Side-chain changes in a helical minibinder against a SpoIIAA-like protein

The site on this SpoIIAA-like protein from Reichenbachiella poses a problem of mixed chemistry. Two helices and their neighbouring loops present leucine, isoleucine, valine and phenylalanine side chains among charged and polar groups. A binder must cover nonpolar surface without stripping water from polar groups it cannot pair with.

Target sequence: MPRISVINEKDKTVVFTDLANLNTEEAPEVMDEAVRVISKFPHKSVLSLVDMTGMRFNKGVIEKVTEIARKNEPYVKVTAIVGLNSVAKLIAKSVIKLTGRNTVLFDQFDEAKAWLLTQE

Starting binder, 67 residues: MDEGLEFFKSLLETGDLSLSEGKKVQKLFGEHIIEAEEAGEESEATIEKMKQVYRVAKEIIDEVAAQ

Predicted starting complex, target first:
Amino acid sequence: MPRISVINEKDKTVVFTDLANLNTEEAPEVMDEAVRVISKFPHKSVLSLVDMTGMRFNKGVIEKVTEIARKNEPYVKVTAIVGLNSVAKLIAKSVIKLTGRNTVLFDQFDEAKAWLLTQE
Amino acid sequence: MDEGLEFFKSLLETGDLSLSEGKKVQKLFGEHIIEAEEAGEESEATIEKMKQVYRVAKEIIDEVAAQ
Repeated sequence: MPRISVINEKDKTVVFTDLANLNTEEAPEVMDEAVRVISKFPHKSVLSLVDMTGMRFNKGVIEKVTEIARKNEPYVKVTAIVGLNSVAKLIAKSVIKLTGRNTVLFDQFDEAKAWLLTQE
Repeated sequence: MDEGLEFFKSLLETGDLSLSEGKKVQKLFGEHIIEAEEAGEESEATIEKMKQVYRVAKEIIDEVAAQ
């Protein structure tokens, strides 16, 4: 299965990025591919859905996340993240609140996708 | 280390969170623990794990501050 998928439903474009269980060397490559896919769509047209289940973090991964967030910013309306464990989710929630990022956390893929499809 | 603590430490190391912001994040996490205890909806084991994470987060902040 490819790690990047484009889901077209209800006149909306969801780009799904599957980072599940990738190590700190593998995840950056998939993130770069997601940037290339997302950049092919009109500005402010992409609903981004990311699975971070079992993802490991280090300085390099965070630097890459920051880089791709900047590159994706013109194209992405909102980001939904699934798969963070309870500790990571709470920390991420606090970071999102402090930084004002347009990102929402969900427990389940189907919940996140359904929510994204309601976003204008 | 818990993936959430890896995430937290990495954000401090990159500077994507300042030390001041990291302390605010830890404080918000602590407030959540208190609320969860008062609500009584989480198991005692879950609460104790959250408290351990809170203490390790403090150690991470102090470690990064000393660098």

All structures and effects are computed, not measured, with each effect resting on how a structure prediction model scores the interface. Every mutant is a variant of the binder, made from the best design so far and compared with it.

1. D2P+E3T+V25Q alters the binder's Asp2, which rests on target Val87, Glu3, which touches target Arg56 and hydrogen-bonds to Asn85, and Val25, which meets target Ser94 and Leu98. The mutant ranks far lower than the start. It cannot be placed reliably on the target, so there are no contacts to show which change is responsible.

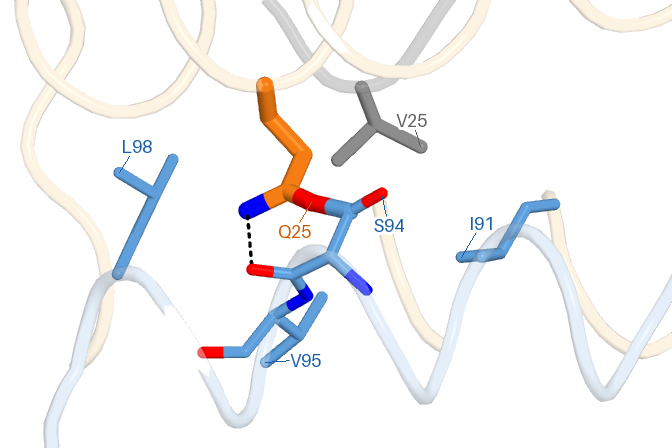
V25Q is shown with the old side chain in gray, the new one in orange, and target Ile91, Ser94, Val95 and Leu98 in blue. In every panel, a dashed line is a polar contact in that particular model; the text follows the consensus of the predictions, so the two can differ.

2. G4A+E6Y lies in the binder's first helix, where Gly4 only grazes the target and Glu6 forms a salt bridge with target Arg56 and a hydrogen bond to the Phe57 backbone. The score is essentially unchanged, and the start is retained. Ala4 contacts target Val87, Ala88 and Ile91, while Tyr6 lies on target Asn58 and Ile62. The added packing may offset the lost polar bonds.

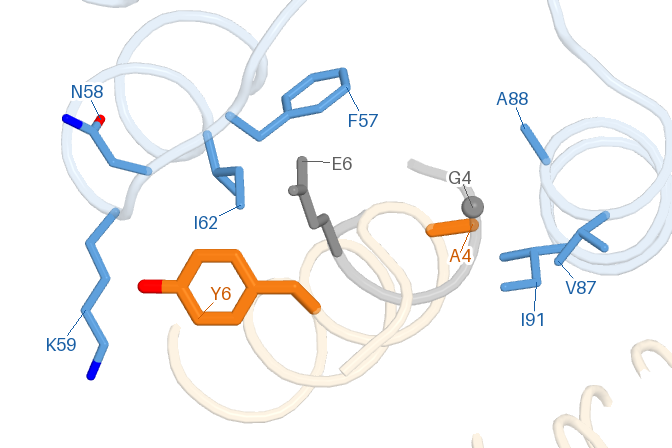
G4A+E6Y appears with target Phe57, Asn58, Ile62, Val87, Ala88 and Ile91.

3. F29M replaces a ring in the binder's second helix that leans on target Leu90. The change is predicted to stabilize the complex and is carried forward. Met29 reaches both Leu90 and Ile91 of the target, and its backbone hydrogen-bonds to target Ser94. Binder Leu5, Leu11 and Ile33 also gain nonpolar contacts, suggesting that the flexible side chain lets the helices settle closer.

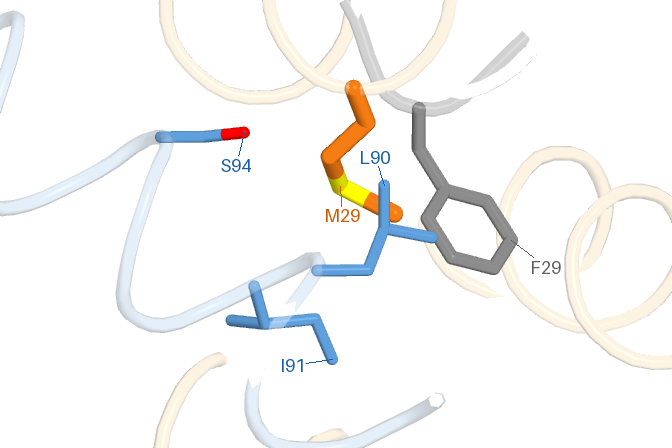
F29M is drawn beside target Leu90, Ile91 and Ser94.

4. D16L+K24M+V25I involves binder loop residue Asp16, which touches target Ile62 and hydrogen-bonds to Thr66, along with Lys24, on target Leu98, and Val25, on target Val95 and Leu98. Predicted affinity is much lower. Leu16 touches the same residues without the hydrogen bond, Met24 nearly leaves Leu98, and Ile25 adds target Ser94. Binder Leu5, Leu11 and Leu28 lose contacts, perhaps because the larger Ile25 shifts the fit.

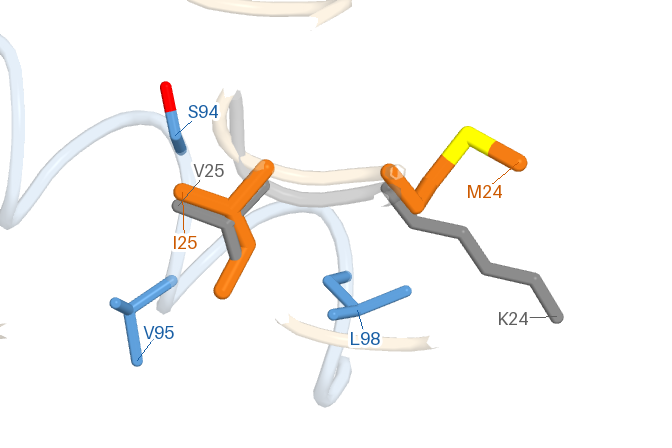
K24M+V25I is shown with target Ser94, Val95 and Leu98.

5. E42T changes a binder loop residue that only brushes target Ser86. The mutant ranks level with the best design so far and is not kept. Thr42 makes no lasting contact, so this position probably contributes little.

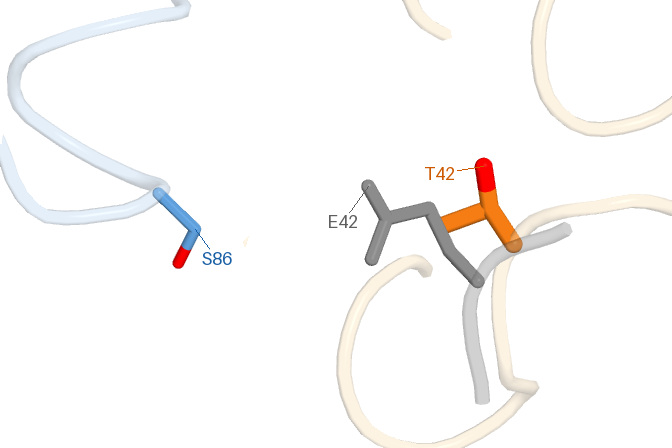
E42T appears with target Ser86.

6. E3I+F7A+E42L replaces binder Phe7, which sits against target Phe57 and Ile62, and two glutamates that skim the target, Glu3 near Arg56 and Glu42 near Ser86. It scores far below the best design so far. Ala7 retains only Ile62, Ile3 meets Phe57, and Leu42 finds no steady partner, while binder Glu6 loses its polar bonds. A likely cause is the space left by removing the ring.

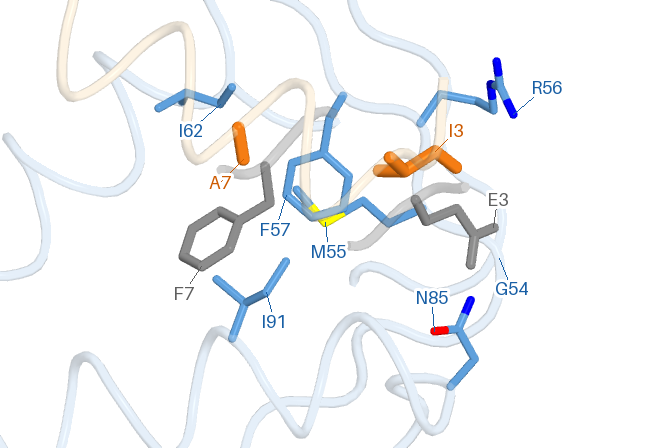
E3I+F7A is drawn with target Arg56, Phe57, Ile62 and Ile91.

7. L11K+L17I acts on binder Leu11, which spans target Ile62 and Val95, and Leu17, a loop residue at the edge of target Leu98. The pair is predicted to destabilize the complex greatly. Neither new residue holds a target contact, and binder Asp2 and Glu6 lose interactions too. The cost of burying a lysine charge between nonpolar side chains is a plausible explanation.

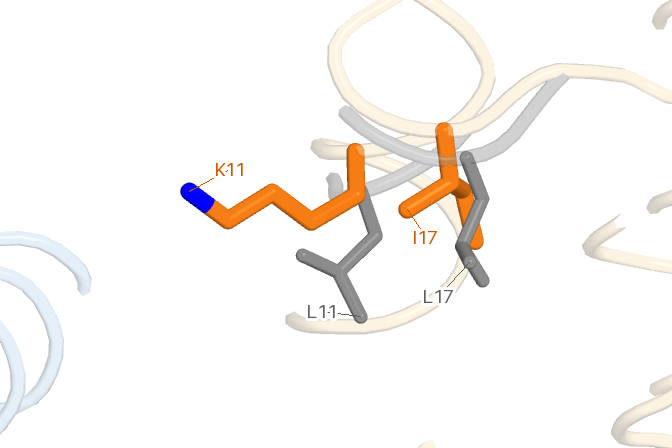
L11K+L17I is shown with the earlier binder superimposed on the new pose.

8. K24V shortens a side chain in the binder's second helix that lies along target Leu98. This mutant ranks lower. Val24 still touches Leu98, and binder Val25 gains target Ser94, so the contacts do not explain the drop. Valine's weaker preference for helices may contribute.

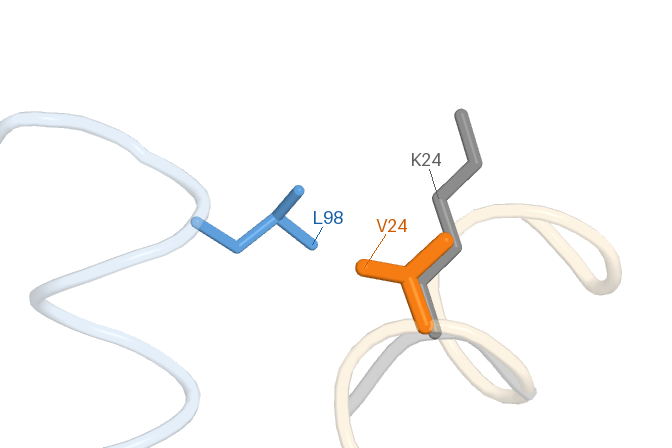
K24V is drawn next to target Leu98.

9. E21F changes another second-helix residue that rests on target Leu98. Predicted affinity is far lower. Phe21 covers target Leu98 and Thr99, but binder Leu5 and Leu11 lose packing and Asp16 loses its hydrogen bond to target Thr66. Accommodating the ring seems to disturb the fit elsewhere.

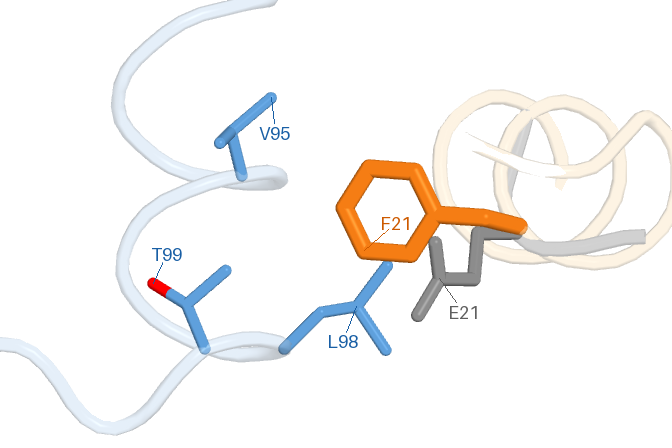
E21F appears with target Val95, Leu98 and Thr99.

10. F7M+L11M+D16S replaces three binder residues around target Ile62. Phe7 also touches target Phe57, Leu11 touches target Val95, and Asp16 hydrogen-bonds to target Thr66. The mutant scores far above the best design so far and takes its place. Met7 extends across target Phe57, Ala88 and Ile91, Met11 keeps Ile62, and Ser16 is almost out of contact. Binder Glu3 takes over from Glu6 in bonding to the Phe57 backbone. Flexible methionines may follow this surface better, though no single change can be credited.

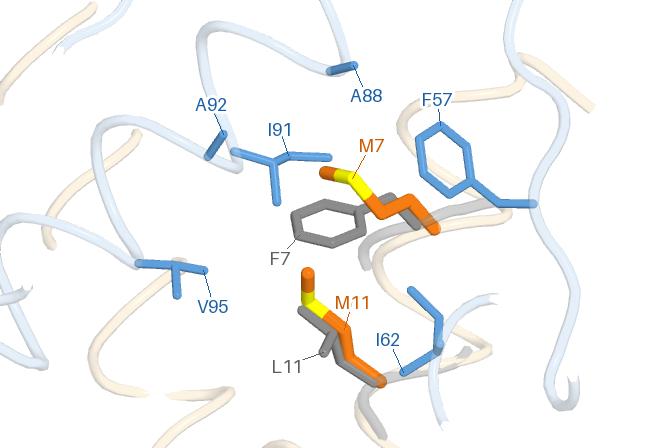
F7M+L11M is shown with target Phe57, Ile62, Ala88, Ile91 and Val95.

11. E21I+V25L alters binder Glu21, on target Leu98, and Val25, now on target Ser94 and Val95. The combination ranks much lower. Ile21 keeps Leu98, but Leu25 trades Val95 for target Ile91, and binder Leu28 loses target Ser94 and Lys97. Extra bulk at position 25 may displace the helix, although losing Glu21 could also matter.

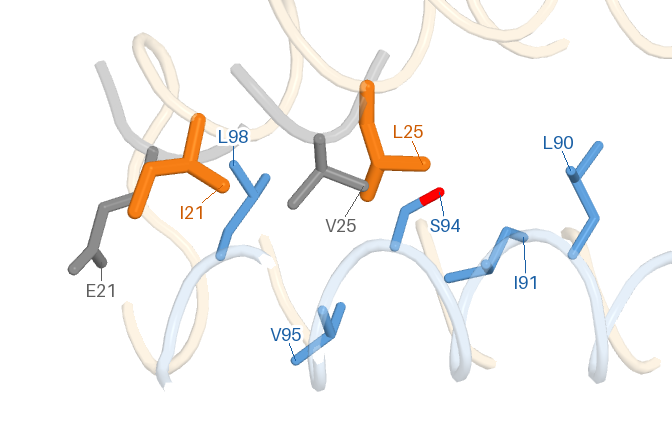
E21I+V25L is drawn with target Ile91, Ser94, Val95 and Leu98.

12. L17I+M29F changes binder Leu17, which grazes target Val95, and Met29, which contacts target Leu90, Ile91 and Ser94. The mutant scores below the best design so far. Ile17 sits more firmly on Val95, but Phe29 keeps only Leu90. This mirrors mutant 3, making the loss of methionine the likelier cause.

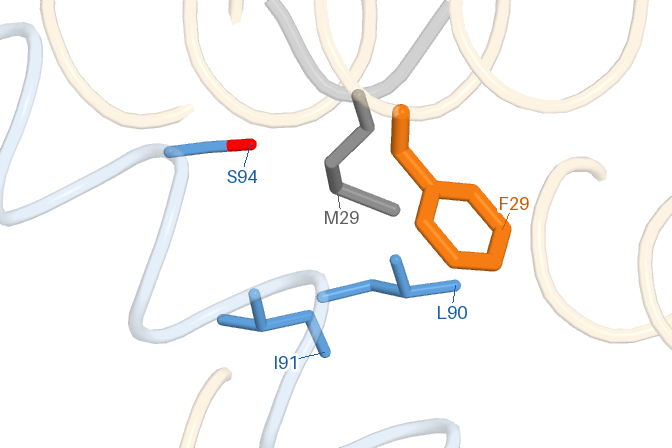
M29F appears beside target Leu90, Ile91 and Ser94.

13. D2I+M29L+V53L replaces the same Met29, together with binder Asp2, which hydrogen-bonds to target Asn85 and touches Val87, and third-helix Val53, also on target Val87. These changes are predicted to destabilize the complex strongly. Ile2 has no stable contact, Leu29 keeps its packing but lacks the backbone bond to target Ser94, and Leu53 spreads onto target Leu90 and Ile91. Lost hydrogen bonds, crowding by Leu53 or both could be responsible.

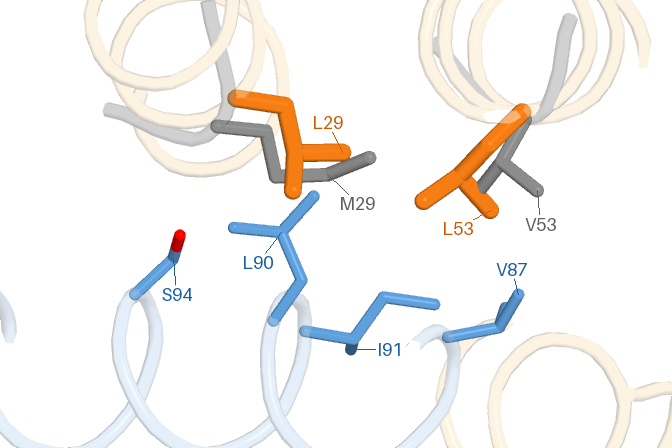
M29L+V53L is shown with target Val87, Leu90, Ile91 and Ser94.

14. E6V+V53A changes binder Glu6, by now only marginally in touch with target Phe57, and Val53, on target Val87. Predicted affinity is much higher, and both changes are carried forward. Val6 lies against Phe57, as does binder Glu3, while Ala53 still reaches Val87 and binder His32 gains a hydrogen bond to target Ser94. Nonpolar cover for Phe57 and less bulk near Val87 may both help, but their effects are not separated.

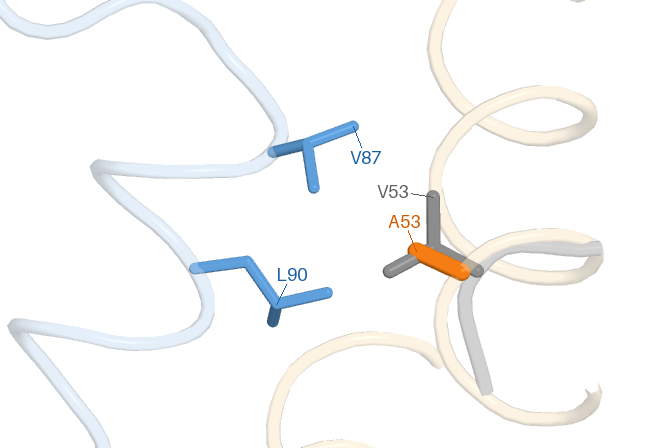
V53A is drawn with target Val87 and Leu90.

15. D2N removes the charge from binder Asp2, which hydrogen-bonds to target Asn85 and rests on Val87. The ranking is about the same, and Asp2 stays. Asn2 makes both contacts, which suggests that they do not need a charge.

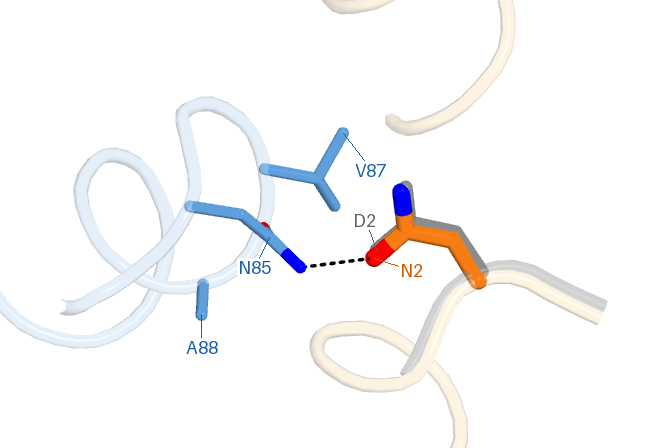
D2N appears with target Asn85, Val87 and Ala88.

16. F8P+M11E alters two residues of the binder's first helix, Phe8 on target Ile91 and Met11 on target Ile62. The mutant scores far below the best design so far. No dependable bound structure emerges, so any explanation rests on general chemistry: proline probably disrupts the helix, and glutamate would bring a charge to nonpolar surface.

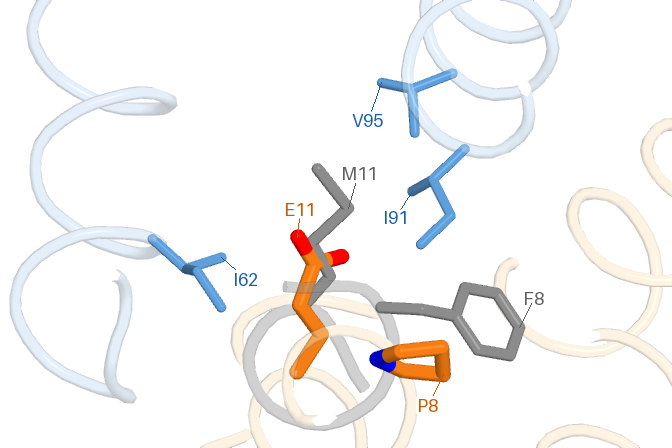
F8P+M11E is shown with target Ile62, Ile91 and Val95.

17. S10N+L28S replaces binder Ser10, which touches target Asn58, Lys59 and Ile62, and Leu28, which touches target Ser94, Lys97 and Leu98. Predicted affinity is comparable, and the changes are not kept. Asn10 hydrogen-bonds to the backbone of target Phe57, and Ser28 to target Ser94. Binder Glu13 and Glu31 form salt bridges with target Lys59 and Lys97, respectively. These polar gains may balance the lost packing.

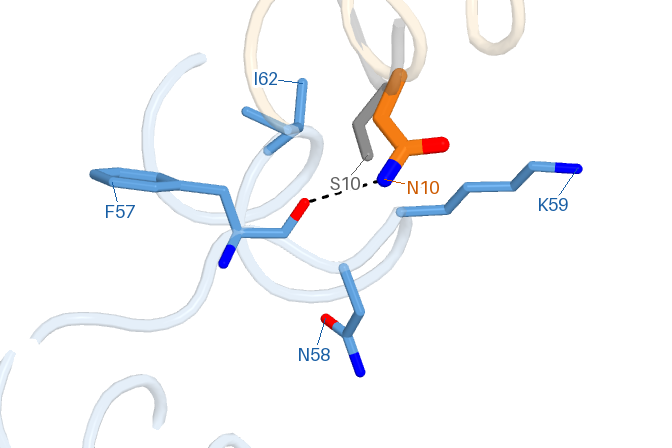
S10N is drawn with target Phe57, Asn58, Lys59 and Ile62.

The best design overall is mutant 14, which carries E6V+F7M+L11M+D16S+F29M+V53A relative to the start. It ranks far higher than the start, and its interface is predicted with confidence.

Final sequence: MDEGLVMFKSMLETGSLSLSEGKKVQKLMGEHIIEAEEAGEESEATIEKMKQAYRVAKEIIDEVAAQ

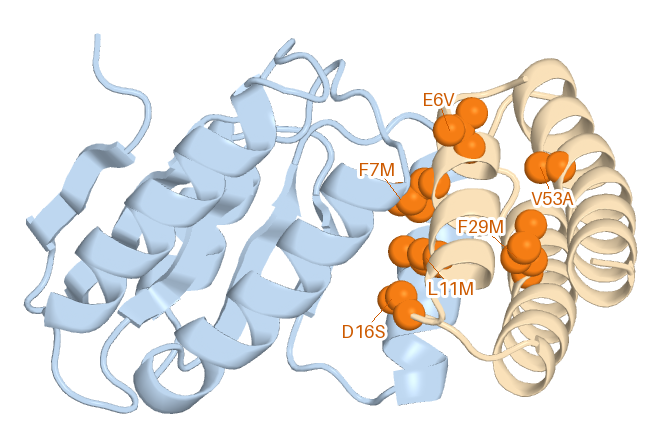
The whole final complex is shown with the target in pale blue, the binder in pale orange, and side chains that differ from the start as orange spheres.

The predictions favor a binder with flexible nonpolar side chains at the centre of its interface: Met7 across target Phe57, Ala88 and Ile91, Met11 on target Ile62, and Met29 on target Leu90 and Ile91. Of these, only Met29 is supported by a single change. Around them, the best design puts Phe8 on target Ile91 and uses compact nonpolar residues, with Val6 on target Phe57, Val25 on target Val95 and Ala53 on target Val87. Polar side chains supply hydrogen bonds at the margins, from Asp2 or Asn2 to target Asn85, from His32 to target Ser94, and from Glu3 to the backbone of target Phe57, with a salt bridge to Arg56 alongside.

The predictions disfavor phenylalanine in place of binder Glu21 and valine in place of Lys24, even though both face target Leu98. Judging from combined changes, they also argue against a charge at binder position 11, alanine at 7, proline in the first helix and anything larger than valine at 25. Added nonpolar bulk is best avoided where it costs contacts elsewhere along the site.